User: How can a nanobody grip a largely helical surface where charged side chains, which are costly to take out of water, lie beside oily ones? My target is a SiaC family regulatory phosphoprotein domain-containing protein from Chloracidobacterium.

Target: MQTLYIEKTKATPRIAFDAATGILNMEGDSYPENAMHFYQPVLDWLSLYLIESFTPITLNFRLDYFNTSSSKCIITILEMVEHAVKAGRTVTLNWHYYEDDDDMREHGEEFAEDFSIPFKFVAIPS

Starting nanobody: QVQLQESGGGLVQAGGSLRLSCTTSGFTFSIYRISWFRQAPGEEREFVGRILLRDGDTRYADSVKGRFTISRDNAKNTFYLQMNSLKTEDTAVYYCAAFDRRIFQKYWGQGTQVTVSS

Modelled complex:
Amino acid sequence: MQTLYIEKTKATPRIAFDAATGILNMEGDSYPENAMHFYQPVLDWLSLYLIESFTPITLNFRLDYFNTSSSKCIITILEMVEHAVKAGRTVTLNWHYYEDDDDMREHGEEFAEDFSIPFKFVAIPS
Amino acid sequence: QVQLQESGGGLVQAGGSLRLSCTTSGFTFSIYRISWFRQAPGEEREFVGRILLRDGDTRYADSVKGRFTISRDNAKNTFYLQMNSLKTEDTAVYYCAAFDRRIFQKYWGQGTQVTVSS
């Protein structure tokens, strides 16, 4: 299964999902005009990956900002991963936030309350 | 409009029990849990516990684990906080809250006072 790579833009995050290592990275800003259009390849790749592989997953979020429509797509990603966790898959989610960004930290904390996925909160120096 | 209203607070002796109610309306499909918080005078608001709407899974703060239980009625519009073996340090205003995870909006009730006397 090939690596999914999407280059970062001003309005969309960098996506680097590597099936061989199980390291799934998302970083940057997310406010595309059509969130489903941007995220559909991510969801399709992840759907296939979760069926074909049992490798432990390290999911790294380093988002500077995301809007409401992106939040829906991010929640869909988390729901797919949650299903795998409940089926016995080993997953670690690293939620990165800048030390002075209380809102981003709170977003990760709120997500963590809804899911069985183990969240680790990683403070980044501002 | 998402609305929550707590009731059932009052004065109770230490070692006693009290059941709080949280009546809810106007929930959207993006609300996946109900949480209970409490705030004593001069203190920060403290997490007590939460229940997931999908499957009823519960989590509790260590300070109340084994003494407090969250449940939901069969009509699905009222949530309960059963508080047993109450201690004077449980004295606080108790709040229920809902979270819409699509828009990151938290909705609070107005609170109900619980006072535990020695």
């Amino acid at each position: 299964m090939q690596t999914l790579y999407i280059e970062k833009t001003k309005a969309t995050p960098r996506i680097a999902f590597d099936a061989a290592t199980g390291i799934l990275n998302m970083e940057g800003d997310s406010y595309p005009e059509n969130a489903m259009h941007f995220y559909q390849p991510v969801l399709d790749w992840l759907s296939l990956y979760l069926i074909e592989s049992f490798t432990p997953i390290t999911l790294n979020f380093r988002l500077d900002y995301f809007n409401t429509s992106s939040s829906k797509c991010i929640i869909t990603i988390l729901e797919m991963v949650e299903h795998a966790v409940k089926a016995g898959r080993t997953v670690t989610l690293n939620w990165h936030y800048y030390e002075d960004d209380d809102d981003m930290r709170e977003h990760g904390e709120e997500f963590a309350e809804d899911f069985s996925i183990p969240f680790k909160f990683v403070a980044i120096p501002s | 409009q998402v609305q929550l209203q707590e009731s059932g607070g009052g004065l109770v002796q230490a070692g006693g029990s009290l059941r709080l109610s949280c009546t809810t309306s106007g929930f959207t499909f993006s609300i996946y849990r109900i949480s209970w918080f409490r705030q004593a005078p001069g203190e920060e608001r403290e997490f007590v516990g939460r229940i997931l709407l999908r499957d009823g899974d519960t989590r509790y703060a260590d300070s109340v684990k084994g003494r407090f239980t969250i449940s939901r009625d069969n009509a699905k519009n009222t949530f309960y906080l059963q508080m047993n073996s109450l201690k004077t340090e449980d004295t606080a205003v108790y709040y229920c809250a809902a979270f819409d995870r699509r828009i990151f909006q938290k909705y609070w009730g107005q609170g109900t006072q619980v006072t535990v006397s020695s």

Model: It has to replace that water with suitable partners. At the start, binder Arg33 in CDR1 pairs with target Glu110 and Asp114, while binder Phe104 in CDR3 rests against target Phe66, His107 and Phe111. All structures and binding effects here are computed, not measured. Numbering is sequential along each chain rather than by an antibody scheme, and residues are the binder's unless labelled as the target's.

User: Claim: tyrosine 32 to asparagine plus arginine 102 to serine makes a better binder. Agree or disagree?

Model: Agree, predicted binding is far better, making this mutant the current lead. Position 32 in CDR1 only grazes the target either way. In CDR3, Ser102 trades arginine's contacts with target Thr68 and Ser71 for target Lys72. Ile103 now meets target Thr68, and Leu52 and Arg54 reach target Asp114. The loops may settle better, though neither swap can be credited alone.

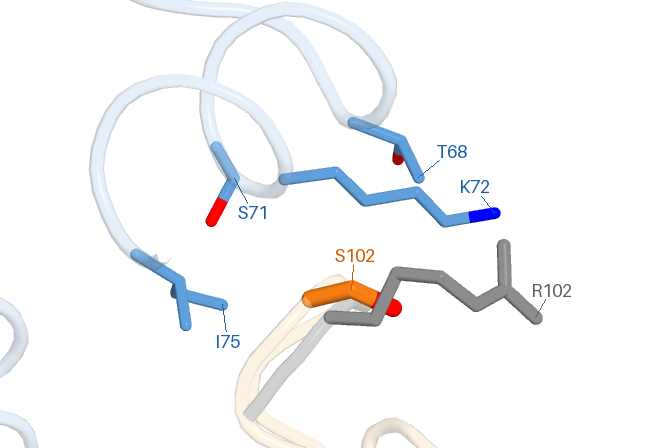
Arginine 102 to serine, old side chain gray and new orange, with target Thr68, Ser71 and Lys72 in blue. Each close-up shows one of several predicted models, with close polar atoms joined by dashes; the text counts only contacts that most of the models share.

User: Is binding diminished by isoleucine 103 to histidine with phenylalanine 104 to tryptophan?

Model: Yes, greatly, in the prediction. The original CDR3 pair covers target Thr68, Phe66, His107, Glu110 and Phe111. Added polarity or bulk may spoil that fit, but the mutant has no reliable pose to inspect.

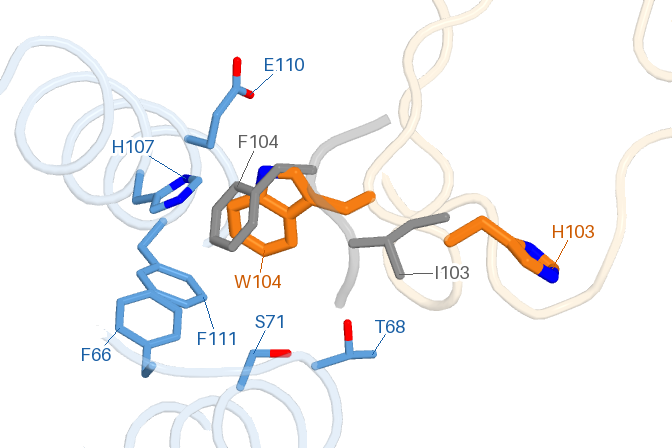
Isoleucine 103 to histidine and phenylalanine 104 to tryptophan, with target Thr68 and Phe111.

User: Judge leucine 52 to arginine with arginine 54 to serine: does binding drop?

Model: No, predicted binding climbs, and both CDR2 swaps are kept. Arg52 retains leucine's contact with target Asp114, bonds to its backbone and pairs with target Glu82, despite the like charge of target Lys86 nearby. Ser54 gives up bonds to target Glu79 and Asp114. The binder also shifts, pairing Arg33 with target Glu113, so the benefit may be distributed.

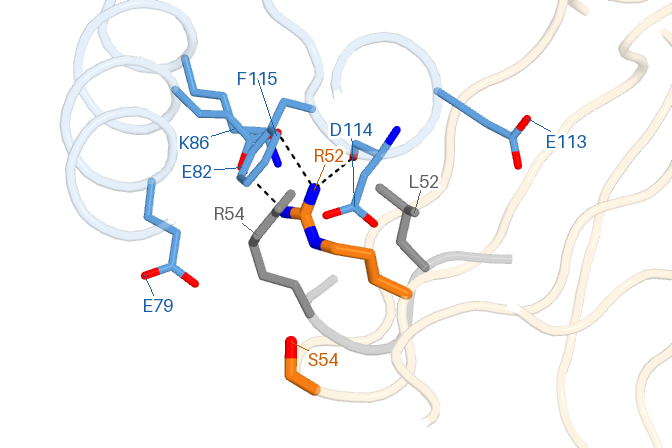
Leucine 52 to arginine and arginine 54 to serine, with target Glu79, Glu82 and Asp114.

User: What's the verdict on arginine 33 to lysine with arginine 50 to asparagine?

Model: Unfavorable, with much weaker predicted binding and no dependable pose. Arg33 pairs with target Glu110, Glu113 and Asp114, and Arg50 in CDR2 bonds to the backbone of the last two. Lysine keeps the charge, but both replacements lack arginine's broad fan of hydrogen-bond donors.

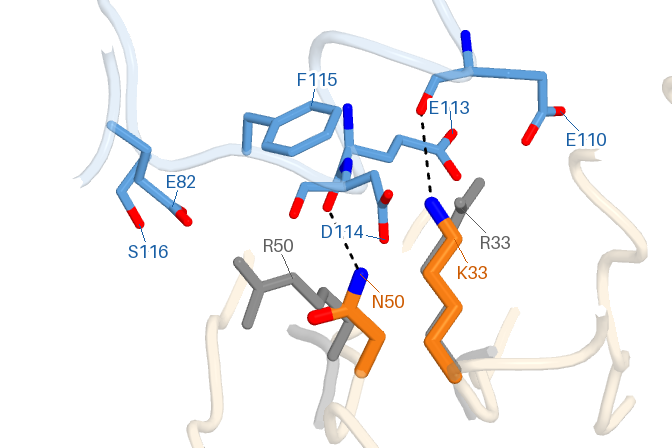
Arginine 33 to lysine and arginine 50 to asparagine, with target Glu110, Glu113 and Asp114.

User: Does serine 35 to phenylalanine reduce affinity?

Model: Yes, computed affinity falls sharply. Ser35 in CDR1 hydrogen-bonds to target Glu113. Phenylalanine cannot, and may crowd the site, although this mutant's placement is uncertain.

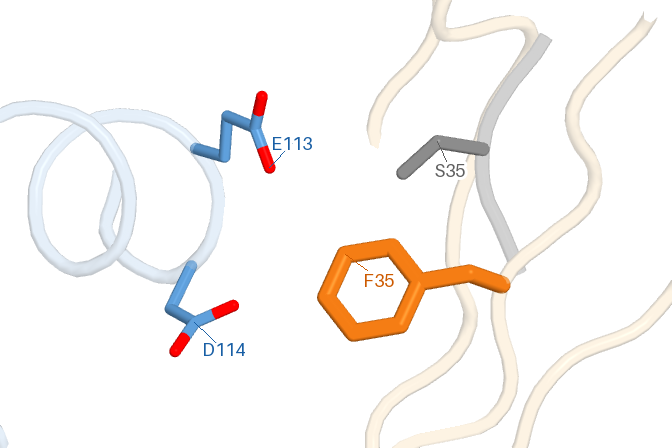
Serine 35 to phenylalanine, with target Glu113 and Asp114.

User: Claim: arginine 33 to glycine with phenylalanine 104 to threonine beats the current lead. Agree?

Model: Disagree; it is predicted to bind far worse, with no settled pose. The swaps remove both the charge facing the target's three acids and the ring against target His107 and Glu110, so their costs cannot be separated.

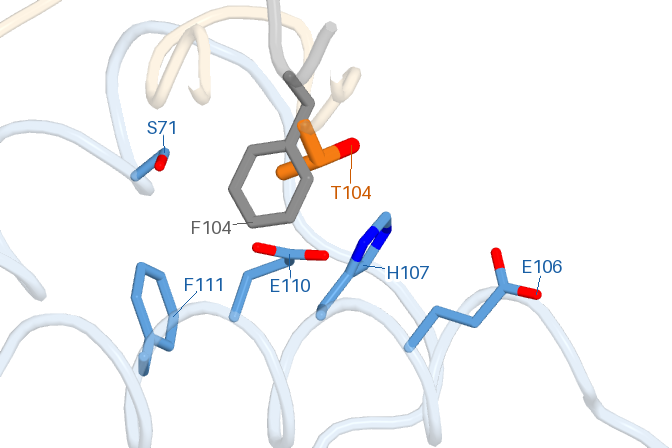
Phenylalanine 104 to threonine, with target His107 and Glu110.

User: Is binding diminished by phenylalanine 104 to glutamine alone?

Model: Yes, modelled binding is diminished. Where the ring lies against target His107 and Glu110, glutamine only brushes them and target Glu106. This patch probably prefers a broad nonpolar face to a flexible amide.

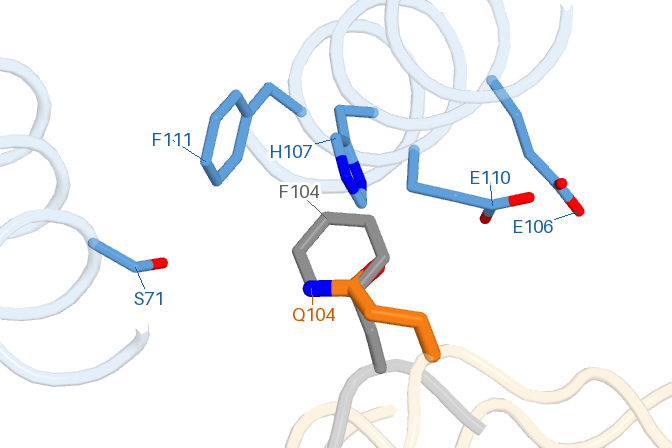
Phenylalanine 104 to glutamine, with target Glu106, His107 and Glu110.

User: Judge asparagine 32 to arginine with arginine 52 to leucine: does binding drop?

Model: No, it is predicted to hold steady, and the current lead stays. Both positions lose hydrogen bonds to target Asp114, and Leu52 cannot pair with target Glu82. Arg50 gains bonds to target Glu113 and Phe115, perhaps compensating. Arg52 therefore looks replaceable in this setting.

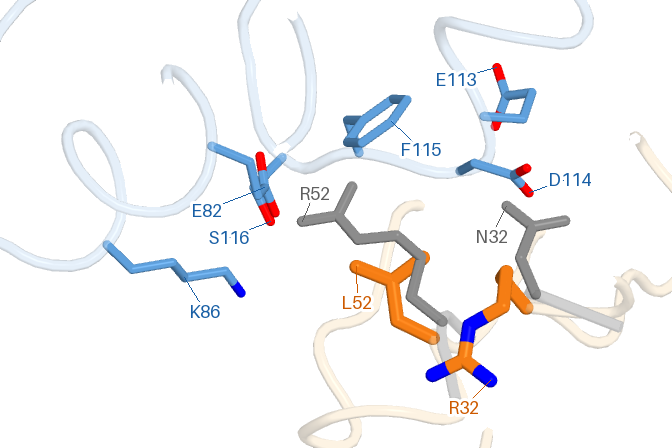
Asparagine 32 to arginine and arginine 52 to leucine, the old binder overlaid on the new pose, with target Glu82 and Asp114.

User: What's the verdict on arginine 101 to glutamate with phenylalanine 104 to glutamate?

Model: Unfavorable: expected binding is far weaker, and no trustworthy pose emerges. Arg101 in CDR3 touches target Ile75 and pairs with target Glu79 and Asp114, while Phe104 adjoins target Glu110. Glutamates there plausibly bring repulsion as well as poorer packing.

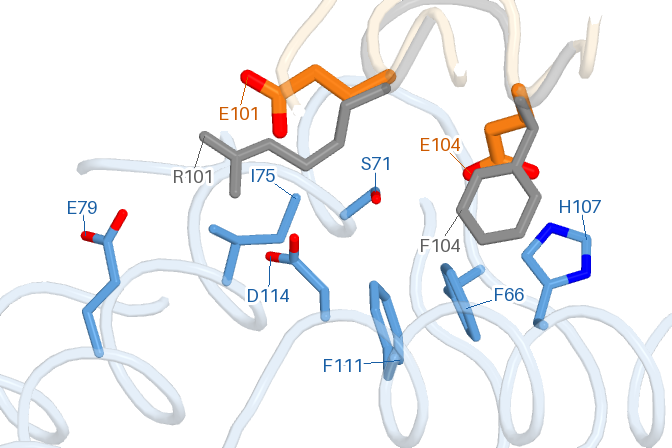
Arginine 101 to glutamate and phenylalanine 104 to glutamate, overlaid on the earlier pose, with target Glu79, His107 and Asp114.

User: Does arginine 33 to asparagine with arginine 50 to histidine reduce affinity?

Model: Yes, predicted affinity decreases steeply. The mutant cannot be placed reliably, but shorter, largely neutral side chains seem unlikely to reproduce the arginines' hold on target Glu110, Glu113 and Asp114.

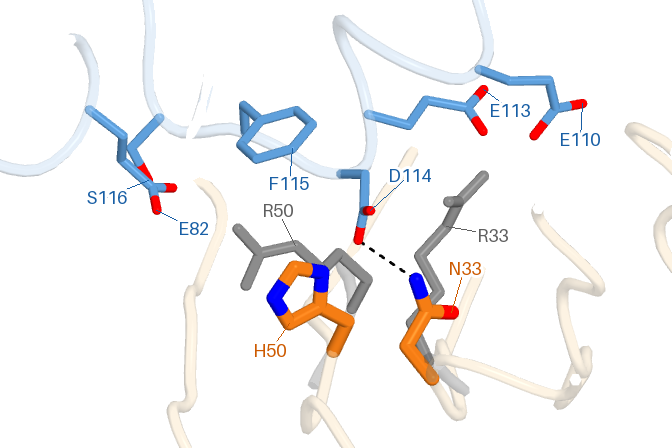
Arginine 33 to asparagine and arginine 50 to histidine, with target Glu110, Glu113 and Asp114.

User: Claim: arginine 50 to asparagine with phenylalanine 104 to leucine binds better. Agree?

Model: Disagree; computed binding is far worse. Leu104 still packs, against target Phe66, Ser71, His107 and Phe111. Asn50 keeps the backbone bond to target Glu113, but it and Asn32 lose their bonds to target Asp114. That casts suspicion on position 50 without isolating it.

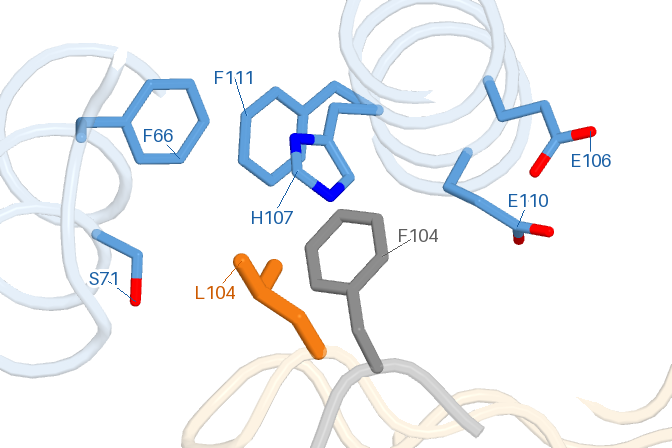
Phenylalanine 104 to leucine, with target Phe66, His107 and Phe111.

User: Is binding diminished by arginine 33 to asparagine alone?

Model: Yes, severely, by prediction. Salt bridges to target Glu110, Glu113 and Asp114 give way to a hydrogen bond with the last, and Ser35 loses target Glu113. This single swap suggests that the acidic cluster needs arginine's reach and charge.

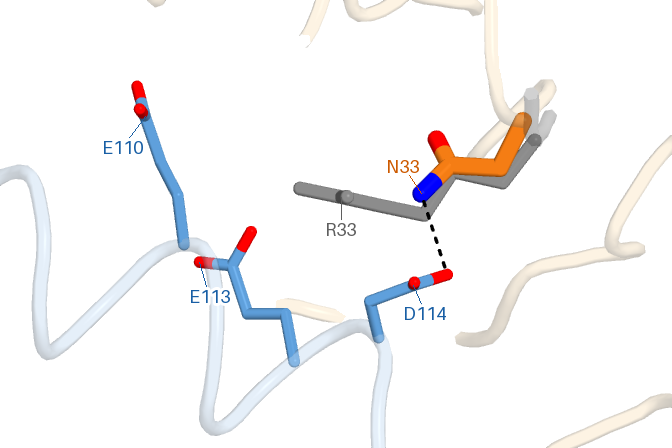
Arginine 33 to asparagine, with target Glu110, Glu113 and Asp114.

User: Judge arginine 101 to tyrosine: does binding drop?

Model: No, modelled binding climbs, and this becomes the current lead. Tyr101 stays against target Ile75 while giving up salt bridges to target Glu79 and Asp114, and the Ser102 backbone gains a bond to target Thr68. A ring may suit that oily isoleucine better than a charged side chain does.

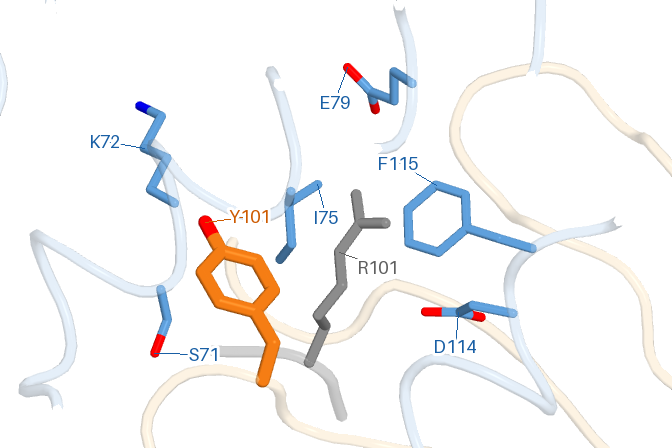
Arginine 101 to tyrosine, with target Ile75, Glu79 and Asp114.

User: What's the verdict on aspartate 57 to leucine with serine 102 to isoleucine?

Model: Unfavorable, with far weaker predicted binding and an unresolved pose. Asp57 in CDR2 pairs with target Lys86, though close to target Glu82, and Ser102 bonds through its backbone to target Thr68. Losing the salt bridge, crowding CDR3 with a branched side chain, or both could be responsible.

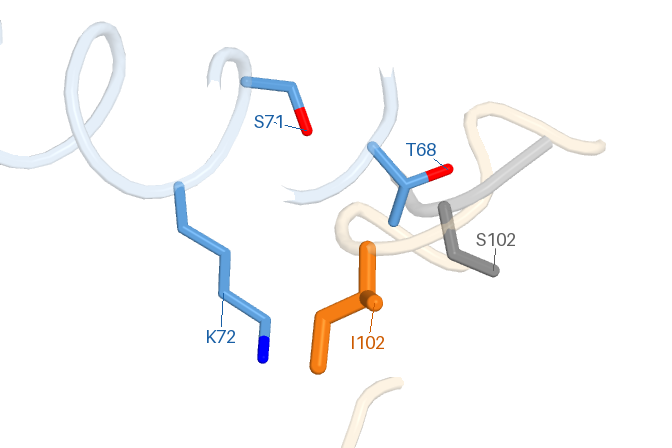
Serine 102 to isoleucine, with target Thr68, Ser71 and Lys72.

User: Does asparagine 32 to tyrosine with glycine 56 to serine reduce affinity?

Model: No, predicted affinity seems steady, and neither swap is kept. Asn32 skims target Ile75 and Asp114, whereas tyrosine presses against both and target Phe115, and bonds to target Glu79. Position 56 in CDR2 makes no lasting contact either way. The contacts don't explain the lack of gain.

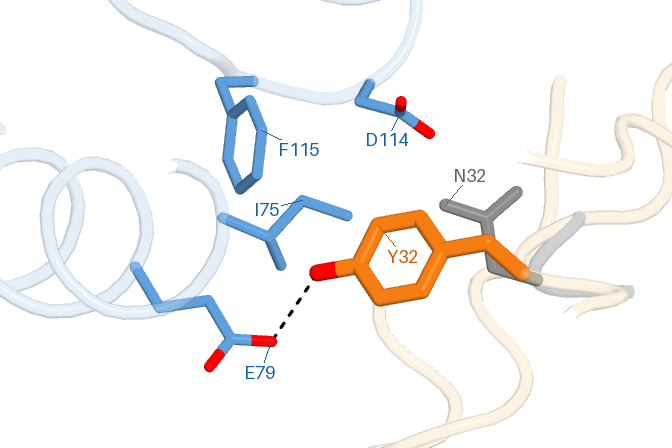
Asparagine 32 to tyrosine, with target Ile75, Glu79 and Phe115.

User: Claim: arginine 33 to alanine with serine 102 to tyrosine improves on the current lead. Agree?

Model: Disagree; it is expected to bind far worse, and its pose is unclear. Alanine cannot replace Arg33's salt bridges, which may be explanation enough. The effect of tyrosine's bulk near target Thr68 remains unknown.

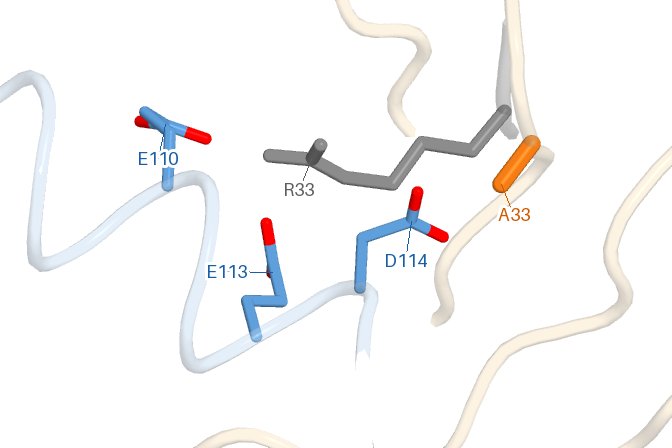
Arginine 33 to alanine, with target Glu110, Glu113 and Asp114.

User: Is binding diminished by phenylalanine 99 to tyrosine?

Model: No, predicted binding is about equal, so the current lead stands. Either CDR3 ring lies against target Glu110. Target Asp114 trades its salt bridge with Arg33 for ones with Arg50 and Arg52, apparently without net benefit.

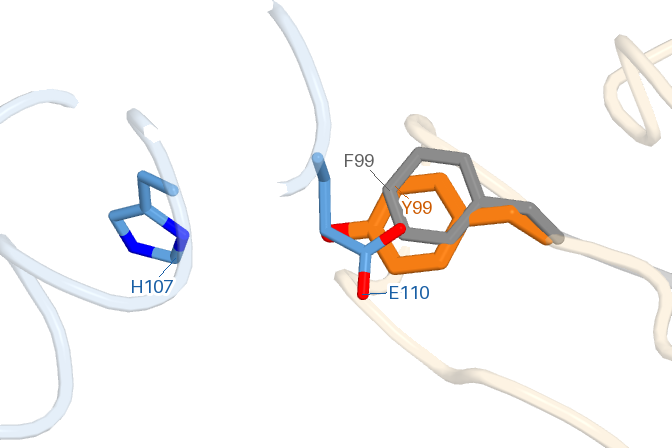
Phenylalanine 99 to tyrosine, with target His107 and Glu110.

User: Which design ranks highest overall?

Model: The one carrying Asn32, Arg52, Ser54, Tyr101 and Ser102. It is predicted to bind far better than the start, with a confidently modelled interface.

Its sequence: QVQLQESGGGLVQAGGSLRLSCTTSGFTFSINRISWFRQAPGEEREFVGRIRLSDGDTRYADSVKGRFTISRDNAKNTFYLQMNSLKTEDTAVYYCAAFDYSIFQKYWGQGTQVTVSS

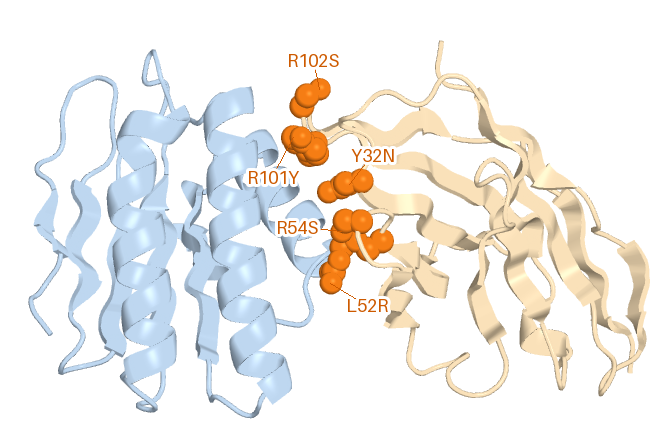
The whole final complex, target pale blue and binder pale orange, with side chains that differ from the start as orange spheres.

User: What does this target want from a binder?

Model: The predictions favor arginine at 33, facing target Glu110, Glu113 and Asp114, with a small hydrogen-bonding serine at 35. Arginine at 50 probably helps by holding the target's backbone, though it is never swapped alone. In CDR3, they favor tyrosine at 101 against target Ile75 and phenylalanine at 104 against target Phe66, His107 and Phe111. Serine at 102 and aspartate at 57 have support only from paired swaps, while positions 32, 52 and 99 allow some variation.

The predictions argue against shortening Arg33, putting a bulky ring at 35, making 104 polar, or placing acids at both 101 and 104 beside the target's own.